# Editing a nanobody against inosine-5'-monophosphate dehydrogenase

Target, inosine-5'-monophosphate dehydrogenase from Planctomycetota: MDFQLSLSSESVGATQPDPPLATTPDEPLANVLGLLRAQKQAAVMICEGPQLVGIFTERDALKLLAAGSDLSAPVSSAMSTDLMTIAKDTTVGAAIRLMSEGGYRHLPVVDGDRSPSGVVAVRGIVHYLVEHFPDAVYTQSPSGDRPHAEREGA

Starting nanobody, numbered sequentially along the chain: DVQLVESGGGLVQPGGSLRLSCAASGRTGGIAYMGWFRQAPGKAREFVVAIDILGSTKDAVSLEGRFTISRDNAKNTVYLQINSLRPEDTAVYYCASLTLLDSSAATKEGEYDYWGQGTLVTVSS

Here is the predicted structure of the unmutated complex.
Amino acid sequence: MDFQLSLSSESVGATQPDPPLATTPDEPLANVLGLLRAQKQAAVMICEGPQLVGIFTERDALKLLAAGSDLSAPVSSAMSTDLMTIAKDTTVGAAIRLMSEGGYRHLPVVDGDRSPSGVVAVRGIVHYLVEHFPDAVYTQSPSGDRPHAEREGA
Amino acid sequence: DVQLVESGGGLVQPGGSLRLSCAASGRTGGIAYMGWFRQAPGKAREFVVAIDILGSTKDAVSLEGRFTISRDNAKNTVYLQINSLRPEDTAVYYCASLTLLDSSAATKEGEYDYWGQGTLVTVSS
Repeated sequence: MDFQLSLSSESVGATQPDPPLATTPDEPLANVLGLLRAQKQAAVMICEGPQLVGIFTERDALKLLAAGSDLSAPVSSAMSTDLMTIAKDTTVGAAIRLMSEGGYRHLPVVDGDRSPSGVVAVRGIVHYLVEHFPDAVYTQSPSGDRPHAEREGA
Repeated sequence: DVQLVESGGGLVQPGGSLRLSCAASGRTGGIAYMGWFRQAPGKAREFVVAIDILGSTKDAVSLEGRFTISRDNAKNTVYLQINSLRPEDTAVYYCASLTLLDSSAATKEGEYDYWGQGTLVTVSS
């Protein structure tokens, strides 16, 4: 299968999005940091009932720690609310373009009622590409002494 | 929240052209689609055209390509170029924004999150 054609036809659902890790806007920042650490996920979704209202990322956590912020404050005080969301049938190519051109490192995936069903992160996209298109990832070795890498056939 | 301000409506003759603008402000980082809808007197609001943040467009087939959307990312502004204007194009034109990148949702009025107040286009001699 051609790499560019796969990007335009494969959905982000095929990249095994991270499961939704969610909390509420009034959760203390200290607890949200604990969630990030315990679940080994790069982002926590902030929901009021079924509705996604924010996202809190490792980048947000680093900003708080660098600023010496009060971790007893609610996560709503520090979460990102400029949310762009995608559907699970959004193409891998569109997600890559959002991340590379738009600067989005995490894309919440929503279902038909706009409720969160997962998160696509840069690492998930990269892992998908390495597993399914090794020729596109490993085609340029400076040493020329690389492990066997063959073109993905049709 | 997103604020949307339309401009450029007015009176034009049949066969003429008009360019509408929609400037977005506020929390624009979540905008996946900007779309144009219109509502003629006594009619339901209908989809005209939309553009996503990646530059892909979707238009209503019945409008025969006379409506073209473009965008200026630096200004958070979309434009609607309307050509070969006909009397049936008389309507209030609304700009709207959607935070979901889904092309099927982009044609549906009920999916859009924020709306402008509209700008009137009148096509008459």

Every structure and outcome here is a computed prediction, not an experimental measurement.

## L54W

Q: Would L54W, in CDR2, be worth keeping for binding?

A: Yes, predicted binding improves. Leucine rests against the target's helical A94, R97 and L98. Tryptophan keeps that packing and trades a backbone hydrogen bond to R97 for a hydrogen bond to target E101, while binder L100 gains contact with target A87. A broad ring with a polar NH plausibly suits this partly charged surface. This mutant becomes the running best.

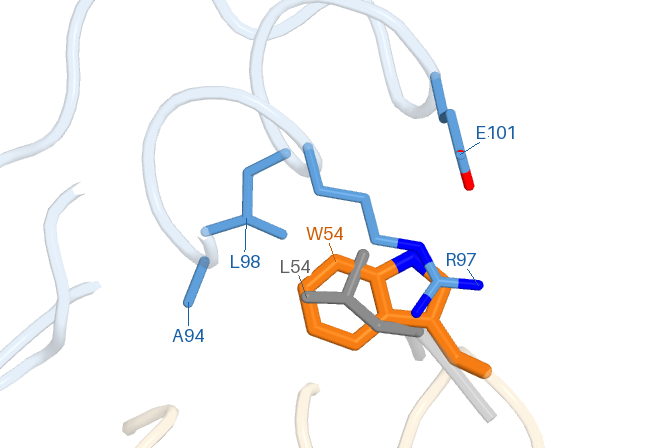
L54W beside target A94, R97, L98 and E101, with the old side chain gray, the new one orange and target residues blue. Throughout, dashed lines are the polar contacts of just the one model drawn; the text follows the consensus of the predictions, so the two can differ.

## L101F

Q: Is L101F, in CDR3, worth synthesizing for tighter binding?

A: Yes, the predicted gain is large. Phenylalanine keeps leucine's backbone pairing with target T85 and its contact with target L98, gives up a hydrogen bond to T90, and reaches M84. The ring probably fills this nonpolar space better. Binder W54 loses target A94 and E101, and binder L100 loses A87, so those contacts seem dispensable. L101F joins the running best.

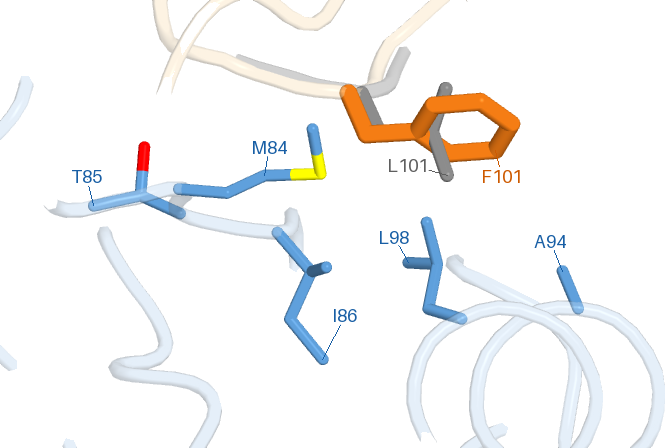
L101F among target M84, T85, I86, A94 and L98.

## G29Y and W54E

Q: Suppose G29Y in CDR1 and W54E in CDR2 are introduced together. What happens to binding?

A: It is predicted to weaken greatly. Glycine's backbone hydrogen-bonds to target D82 and Y104, and tryptophan covers target R97 and L98. The mutant cannot be placed reliably, so its contacts are unknown. A charge beside the target's leucine could be costly, but neither edit can be blamed alone. Both are dropped.

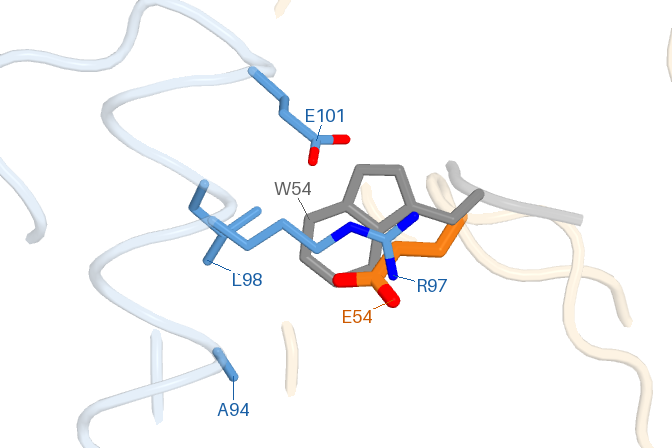
W54E, laid onto the earlier design's pose, near target A94, R97, L98 and E101.

## I31L

Q: What does I31L, in CDR1, do to the interaction?

A: Nothing notable; the modelled interaction holds. Both side chains only graze target M84, which may explain why the shape matters little. Binder R27 loses its hydrogen bond to target T81, and binder I53 its contact with M84, at no evident cost. The running best keeps isoleucine.

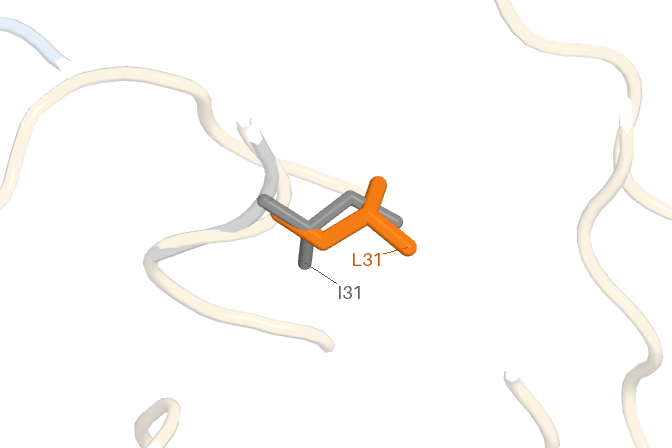
I31L, with no target residue close enough to draw.

## L100T

Q: If L100T were adopted in CDR3, would it be worth keeping?

A: No, predicted binding declines sharply. Leucine lies against target T85, I86 and R114. Threonine still touches the first two and hydrogen-bonds to T85, but no longer reaches R114. Binder F101 gains target A94. The new contacts apparently cannot replace a longer nonpolar side chain spanning this site, and leucine stays.

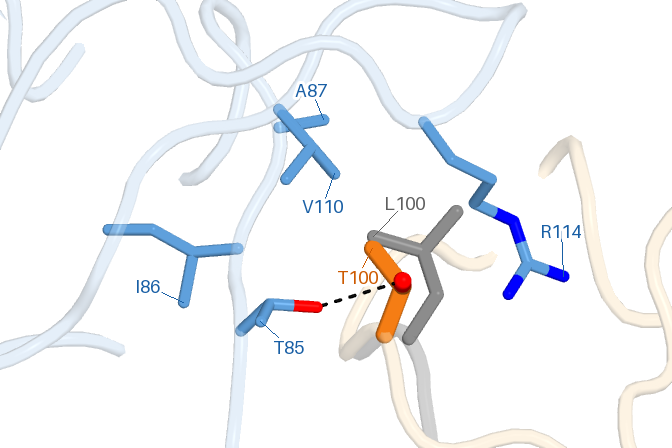
L100T beside target T85, I86, A87, V110 and R114.

## E111D

Q: Is the CDR3 mutant E111D worth making for tighter binding?

A: Probably not; predicted binding looks unchanged. Glutamate forms a salt bridge and a backbone hydrogen bond with target R114. The shorter aspartate keeps only the hydrogen bond. This salt bridge seems expendable, perhaps because binder D113 also pairs with R114. The edit is not kept.

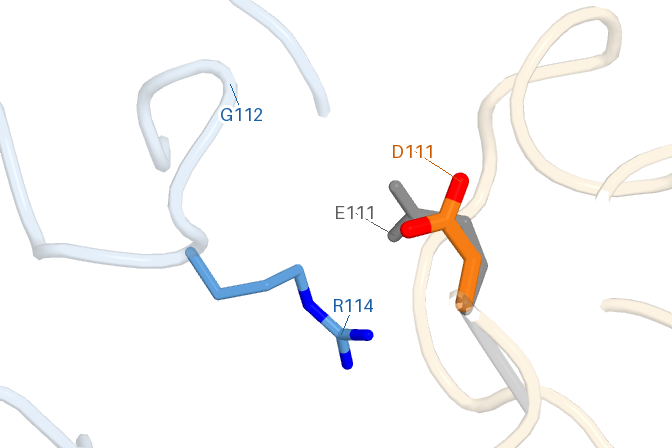
E111D near target G112 and R114.

## G30A and I31E

Q: Suppose CDR1 receives both G30A and I31E. How does binding respond?

A: It is expected to become much weaker. Glycine 30 makes a backbone hydrogen bond to target D82, whereas alanine presses against D82 and L83. Glutamate, like isoleucine, only brushes target M84. Binder G29 also loses its bond to D82, and binder I53 leaves M84. The methyl group may disturb the loop, or the new acid may be unwelcome near D82; the pair cannot distinguish these. Neither is kept.

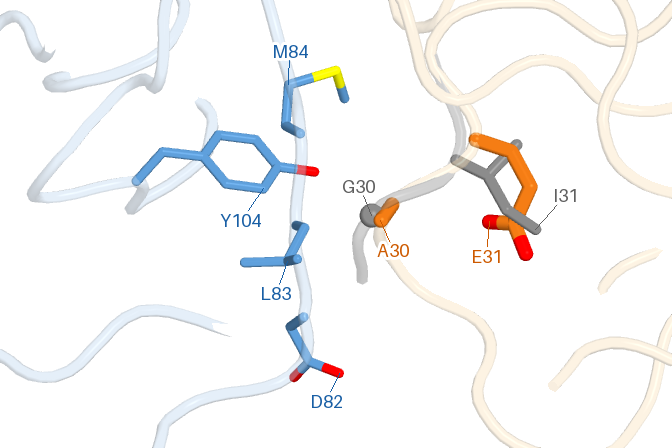
G30A and I31E near target D82, L83, M84 and Y104.

## R27K

Q: What effect does R27K, in CDR1, have on the interaction?

A: Little, according to the prediction. Lysine preserves arginine's hydrogen bond to target T81, while its packing moves from T81 to D82. Either long, positive side chain seems to suit this acidic loop. Arginine remains in the running best.

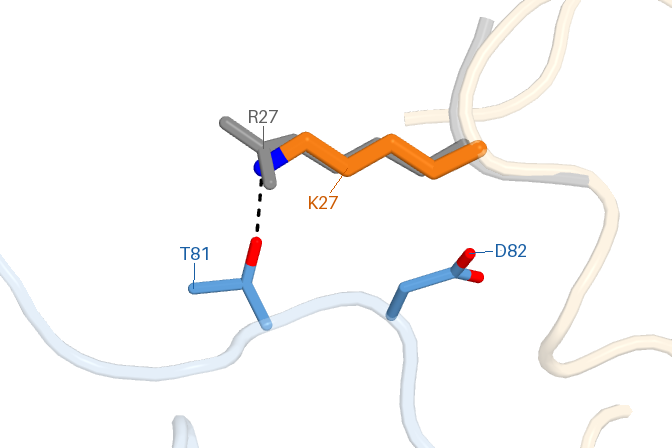
R27K beside target T81 and D82.

## L100I and A105S

Q: Would L100I and A105S, both in CDR3, be worth adopting together?

A: No, computed binding falls steeply. Isoleucine keeps leucine's contacts with target I86 and R114, loses T85, and adds A87 and V110. Binder T99 loses its hydrogen bond to R114. Position 105 makes no lasting target contact as either alanine or serine. Like threonine, isoleucine branches next to the backbone, which may fit poorly at 100, though an indirect effect of A105S is possible. Both are discarded.

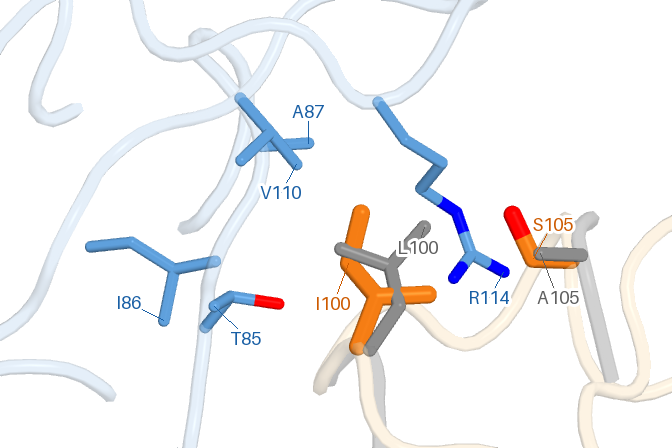
L100I and A105S, with target T85, I86, A87, V110 and R114.

## R27Y

Q: Is R27Y worth synthesizing if the goal is tighter binding?

A: No, it is predicted to bind far worse. Tyrosine leans on target D82 but loses arginine's packing and hydrogen bond with T81. That bond also disappears harmlessly with I31L, so the likelier cause is the loss of a flexible, positive side chain near D82, something lysine preserves. The edit is dropped.

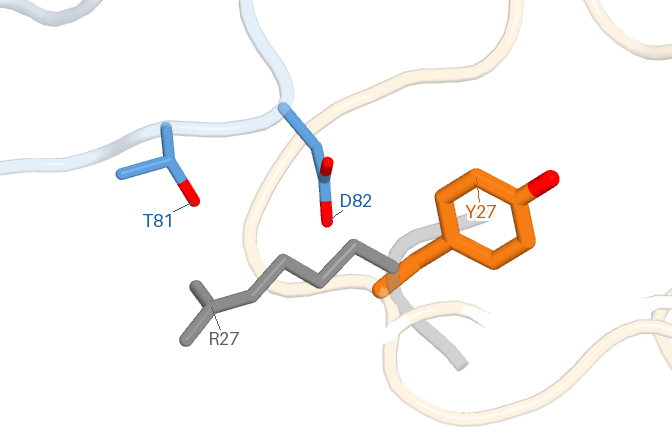
R27Y beside target T81 and D82.

## F101W

Q: Suppose F101W enters CDR3. What becomes of binding?

A: Modelled binding weakens greatly. Phenylalanine sits against target M84 and L98 while its backbone pairs with T85. No trustworthy binding arrangement emerges for tryptophan, so there are no new contacts to compare. Its double ring may be too large for the space. Phenylalanine stays.

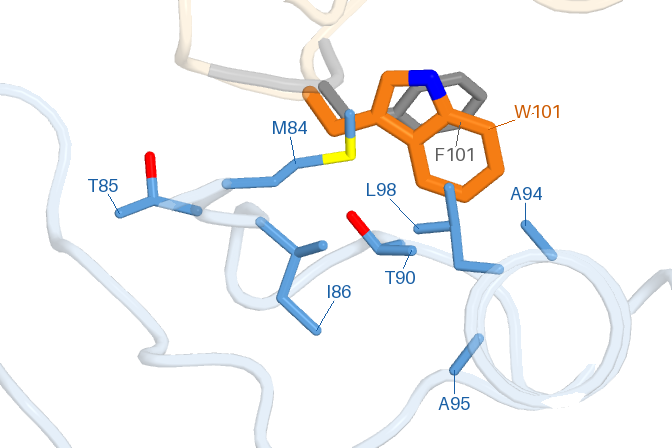
F101W, laid onto the earlier design's pose, among target M84, T85, I86, T90, A94, A95 and L98.

## F101L and D113E

Q: What do F101L and D113E, both in CDR3, do to the interaction?

A: They loosen it considerably in the prediction. Leucine keeps target T85 and L98 and recovers the hydrogen bond to T90, but loses M84. Binder W54 regains target A94. Glutamate retains aspartate's salt bridge with target R114. Undoing the favorable L101F edit probably accounts for the decline, although D113E is not tested alone. The running best is unchanged.

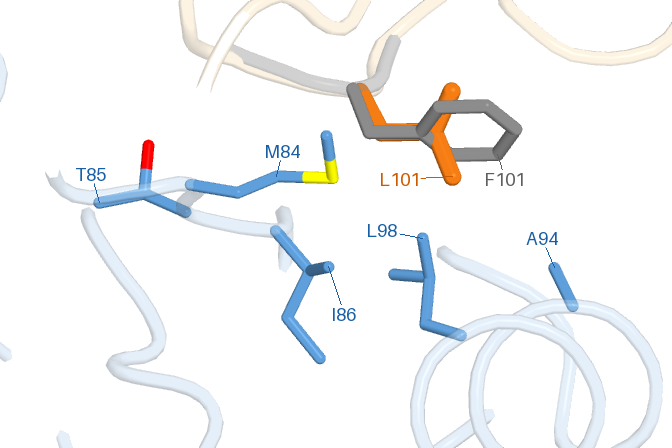
F101L among target M84, T85, I86, A94 and L98.

## W54L and F101Y

Q: If W54L and F101Y were adopted together, would they be worth keeping?

A: Yes, predicted binding improves. Leucine 54 covers target R97 and L98 as tryptophan does, and restores the backbone hydrogen bond to R97. Tyrosine 101 keeps the T85 pairing and L98 contact, exchanging M84 for target I86, T90 and A94. Binder I53 gains target Y104, while binder G29 and T99 lose hydrogen bonds to target D82 and R114, respectively.

Tyrosine seems to bridge the target's loop and helix without tryptophan's width, but this comparison cannot divide the credit between the edits. Both enter the running best.

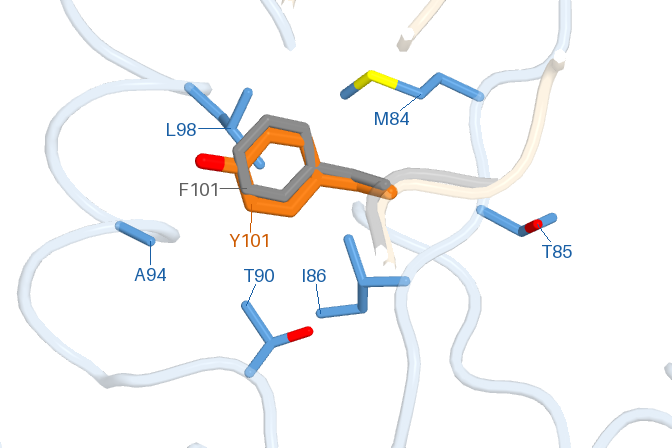
F101Y among target M84, T85, I86, T90, A94 and L98.

## I53R and L98R

Q: Is a mutant with I53R in CDR2 and L98R in the binder's CDR3 worth making?

A: No, it is expected to bind worse. Isoleucine 53 touches target Y104; arginine hydrogen-bonds to it and lies against target M84 and L98. Binder position 98, which scarcely meets target R114 as leucine, now brings a positive charge close to it. Binder G29 and G30 gain backbone bonds to target D82, and binder L54 gains A94. Repulsion from R114 may outweigh these additions, though either arginine could be responsible. Neither is kept.

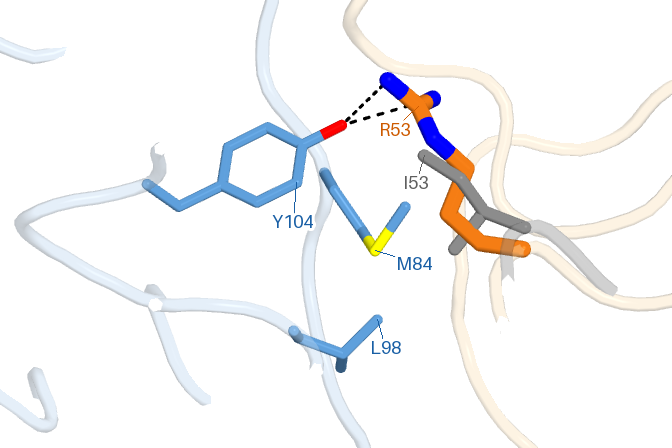
I53R near target M84, L98 and Y104.

## G30Y

Q: Suppose G30Y is introduced into CDR1. What happens to binding?

A: It is predicted to drop sharply. Glycine only skims target D82, L83, M84 and Y104. Tyrosine packs against all four, and binder R27 gains contact with D82. These contacts do not explain the loss. Since the mutant containing G30A also fares badly, the loop may need glycine's flexibility or small size. Glycine stays.

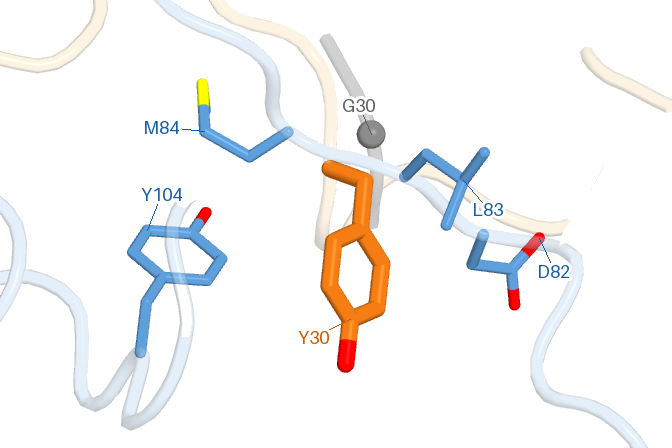
G30Y among target D82, L83, M84 and Y104.

## D102Y

Q: How does D102Y, in CDR3, affect the interaction?

A: It greatly loosens the modelled interaction. Aspartate touches target A87 and sits near the like-charged D89, so replacing it might look attractive. Yet the tyrosine mutant has no dependable placement on the target. The ring may crowd the site, or aspartate may help shape CDR3; the cause is unresolved. The edit is not carried forward.

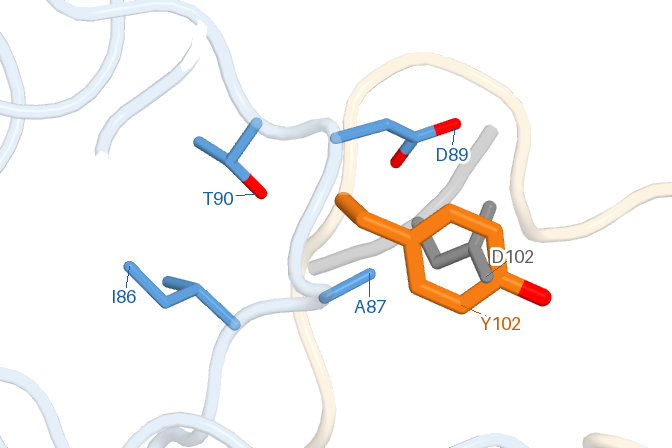
D102Y, laid onto the earlier design's pose, near target I86, A87, D89 and T90.

## G29R

Q: Would G29R, in CDR1, be worth keeping for binding?

A: Not especially; predicted binding barely changes. Arginine retains glycine's backbone hydrogen bond to target Y104, adds one to D82, and packs against both. It also hydrogen-bonds to the backbone of target G102 and G103. Ordering a long, flexible side chain may offset these gains. The running best keeps glycine.

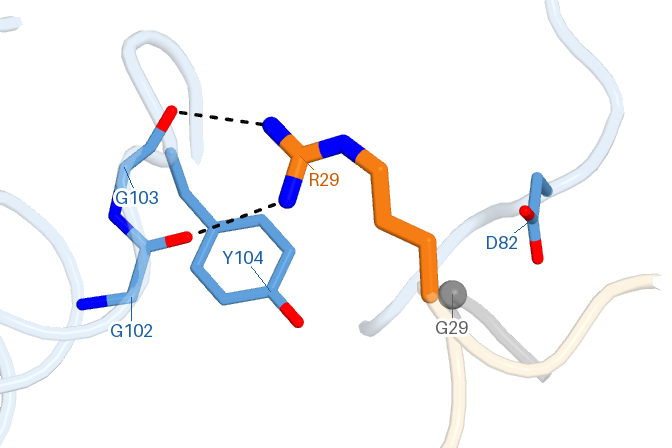
G29R beside target D82, G102, G103 and Y104.

## What this target wants from a binder

The best design overall is the mutant made by W54L and F101Y: DVQLVESGGGLVQPGGSLRLSCAASGRTGGIAYMGWFRQAPGKAREFVVAIDILGSTKDAVSLEGRFTISRDNAKNTVYLQINSLRPEDTAVYYCASLTLYDSSAATKEGEYDYWGQGTLVTVSS

Position 54 is back to leucine, so the only net edit is L101Y. That single change gives a large predicted improvement over the start, with a confidently modelled interface.

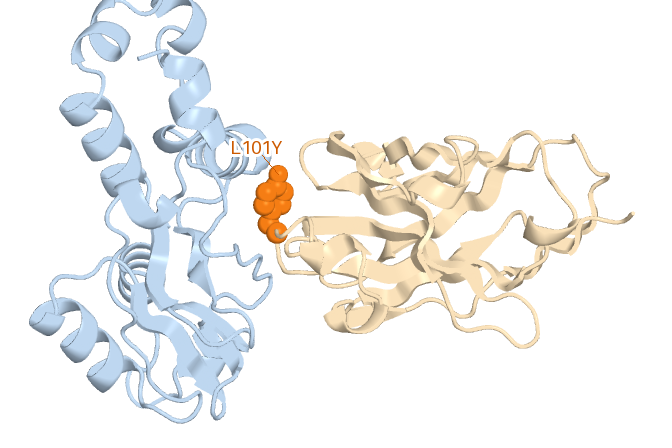
The final complex, with the target pale blue, the binder pale orange and the side chain that differs from the start as orange spheres.

The predictions favor a CDR3 whose backbone pairs with target T85 at binder positions 99 and 101. Position 101 prefers a single aromatic ring, with tyrosine reaching target I86, T90, A94 and L98. Position 100 prefers leucine, spanning target T85, I86 and R114. Acidic binder residues 111 and 113 meet R114, though the salt bridge from 111 appears optional.

In CDR2, the predictions favor leucine or tryptophan at 54, against target R97 and L98. In CDR1, they favor arginine or lysine at 27, near target T81 and D82, and glycine at 30.

They argue against tryptophan at binder position 101, threonine at 100, and tyrosine at 27, 30 or 102. Isoleucine at 100, glutamate at 31 or 54, tyrosine at 29 and arginine at 53 or 98 are suspect, but appear only in paired edits. Extra contacts alone do not reliably improve predicted binding.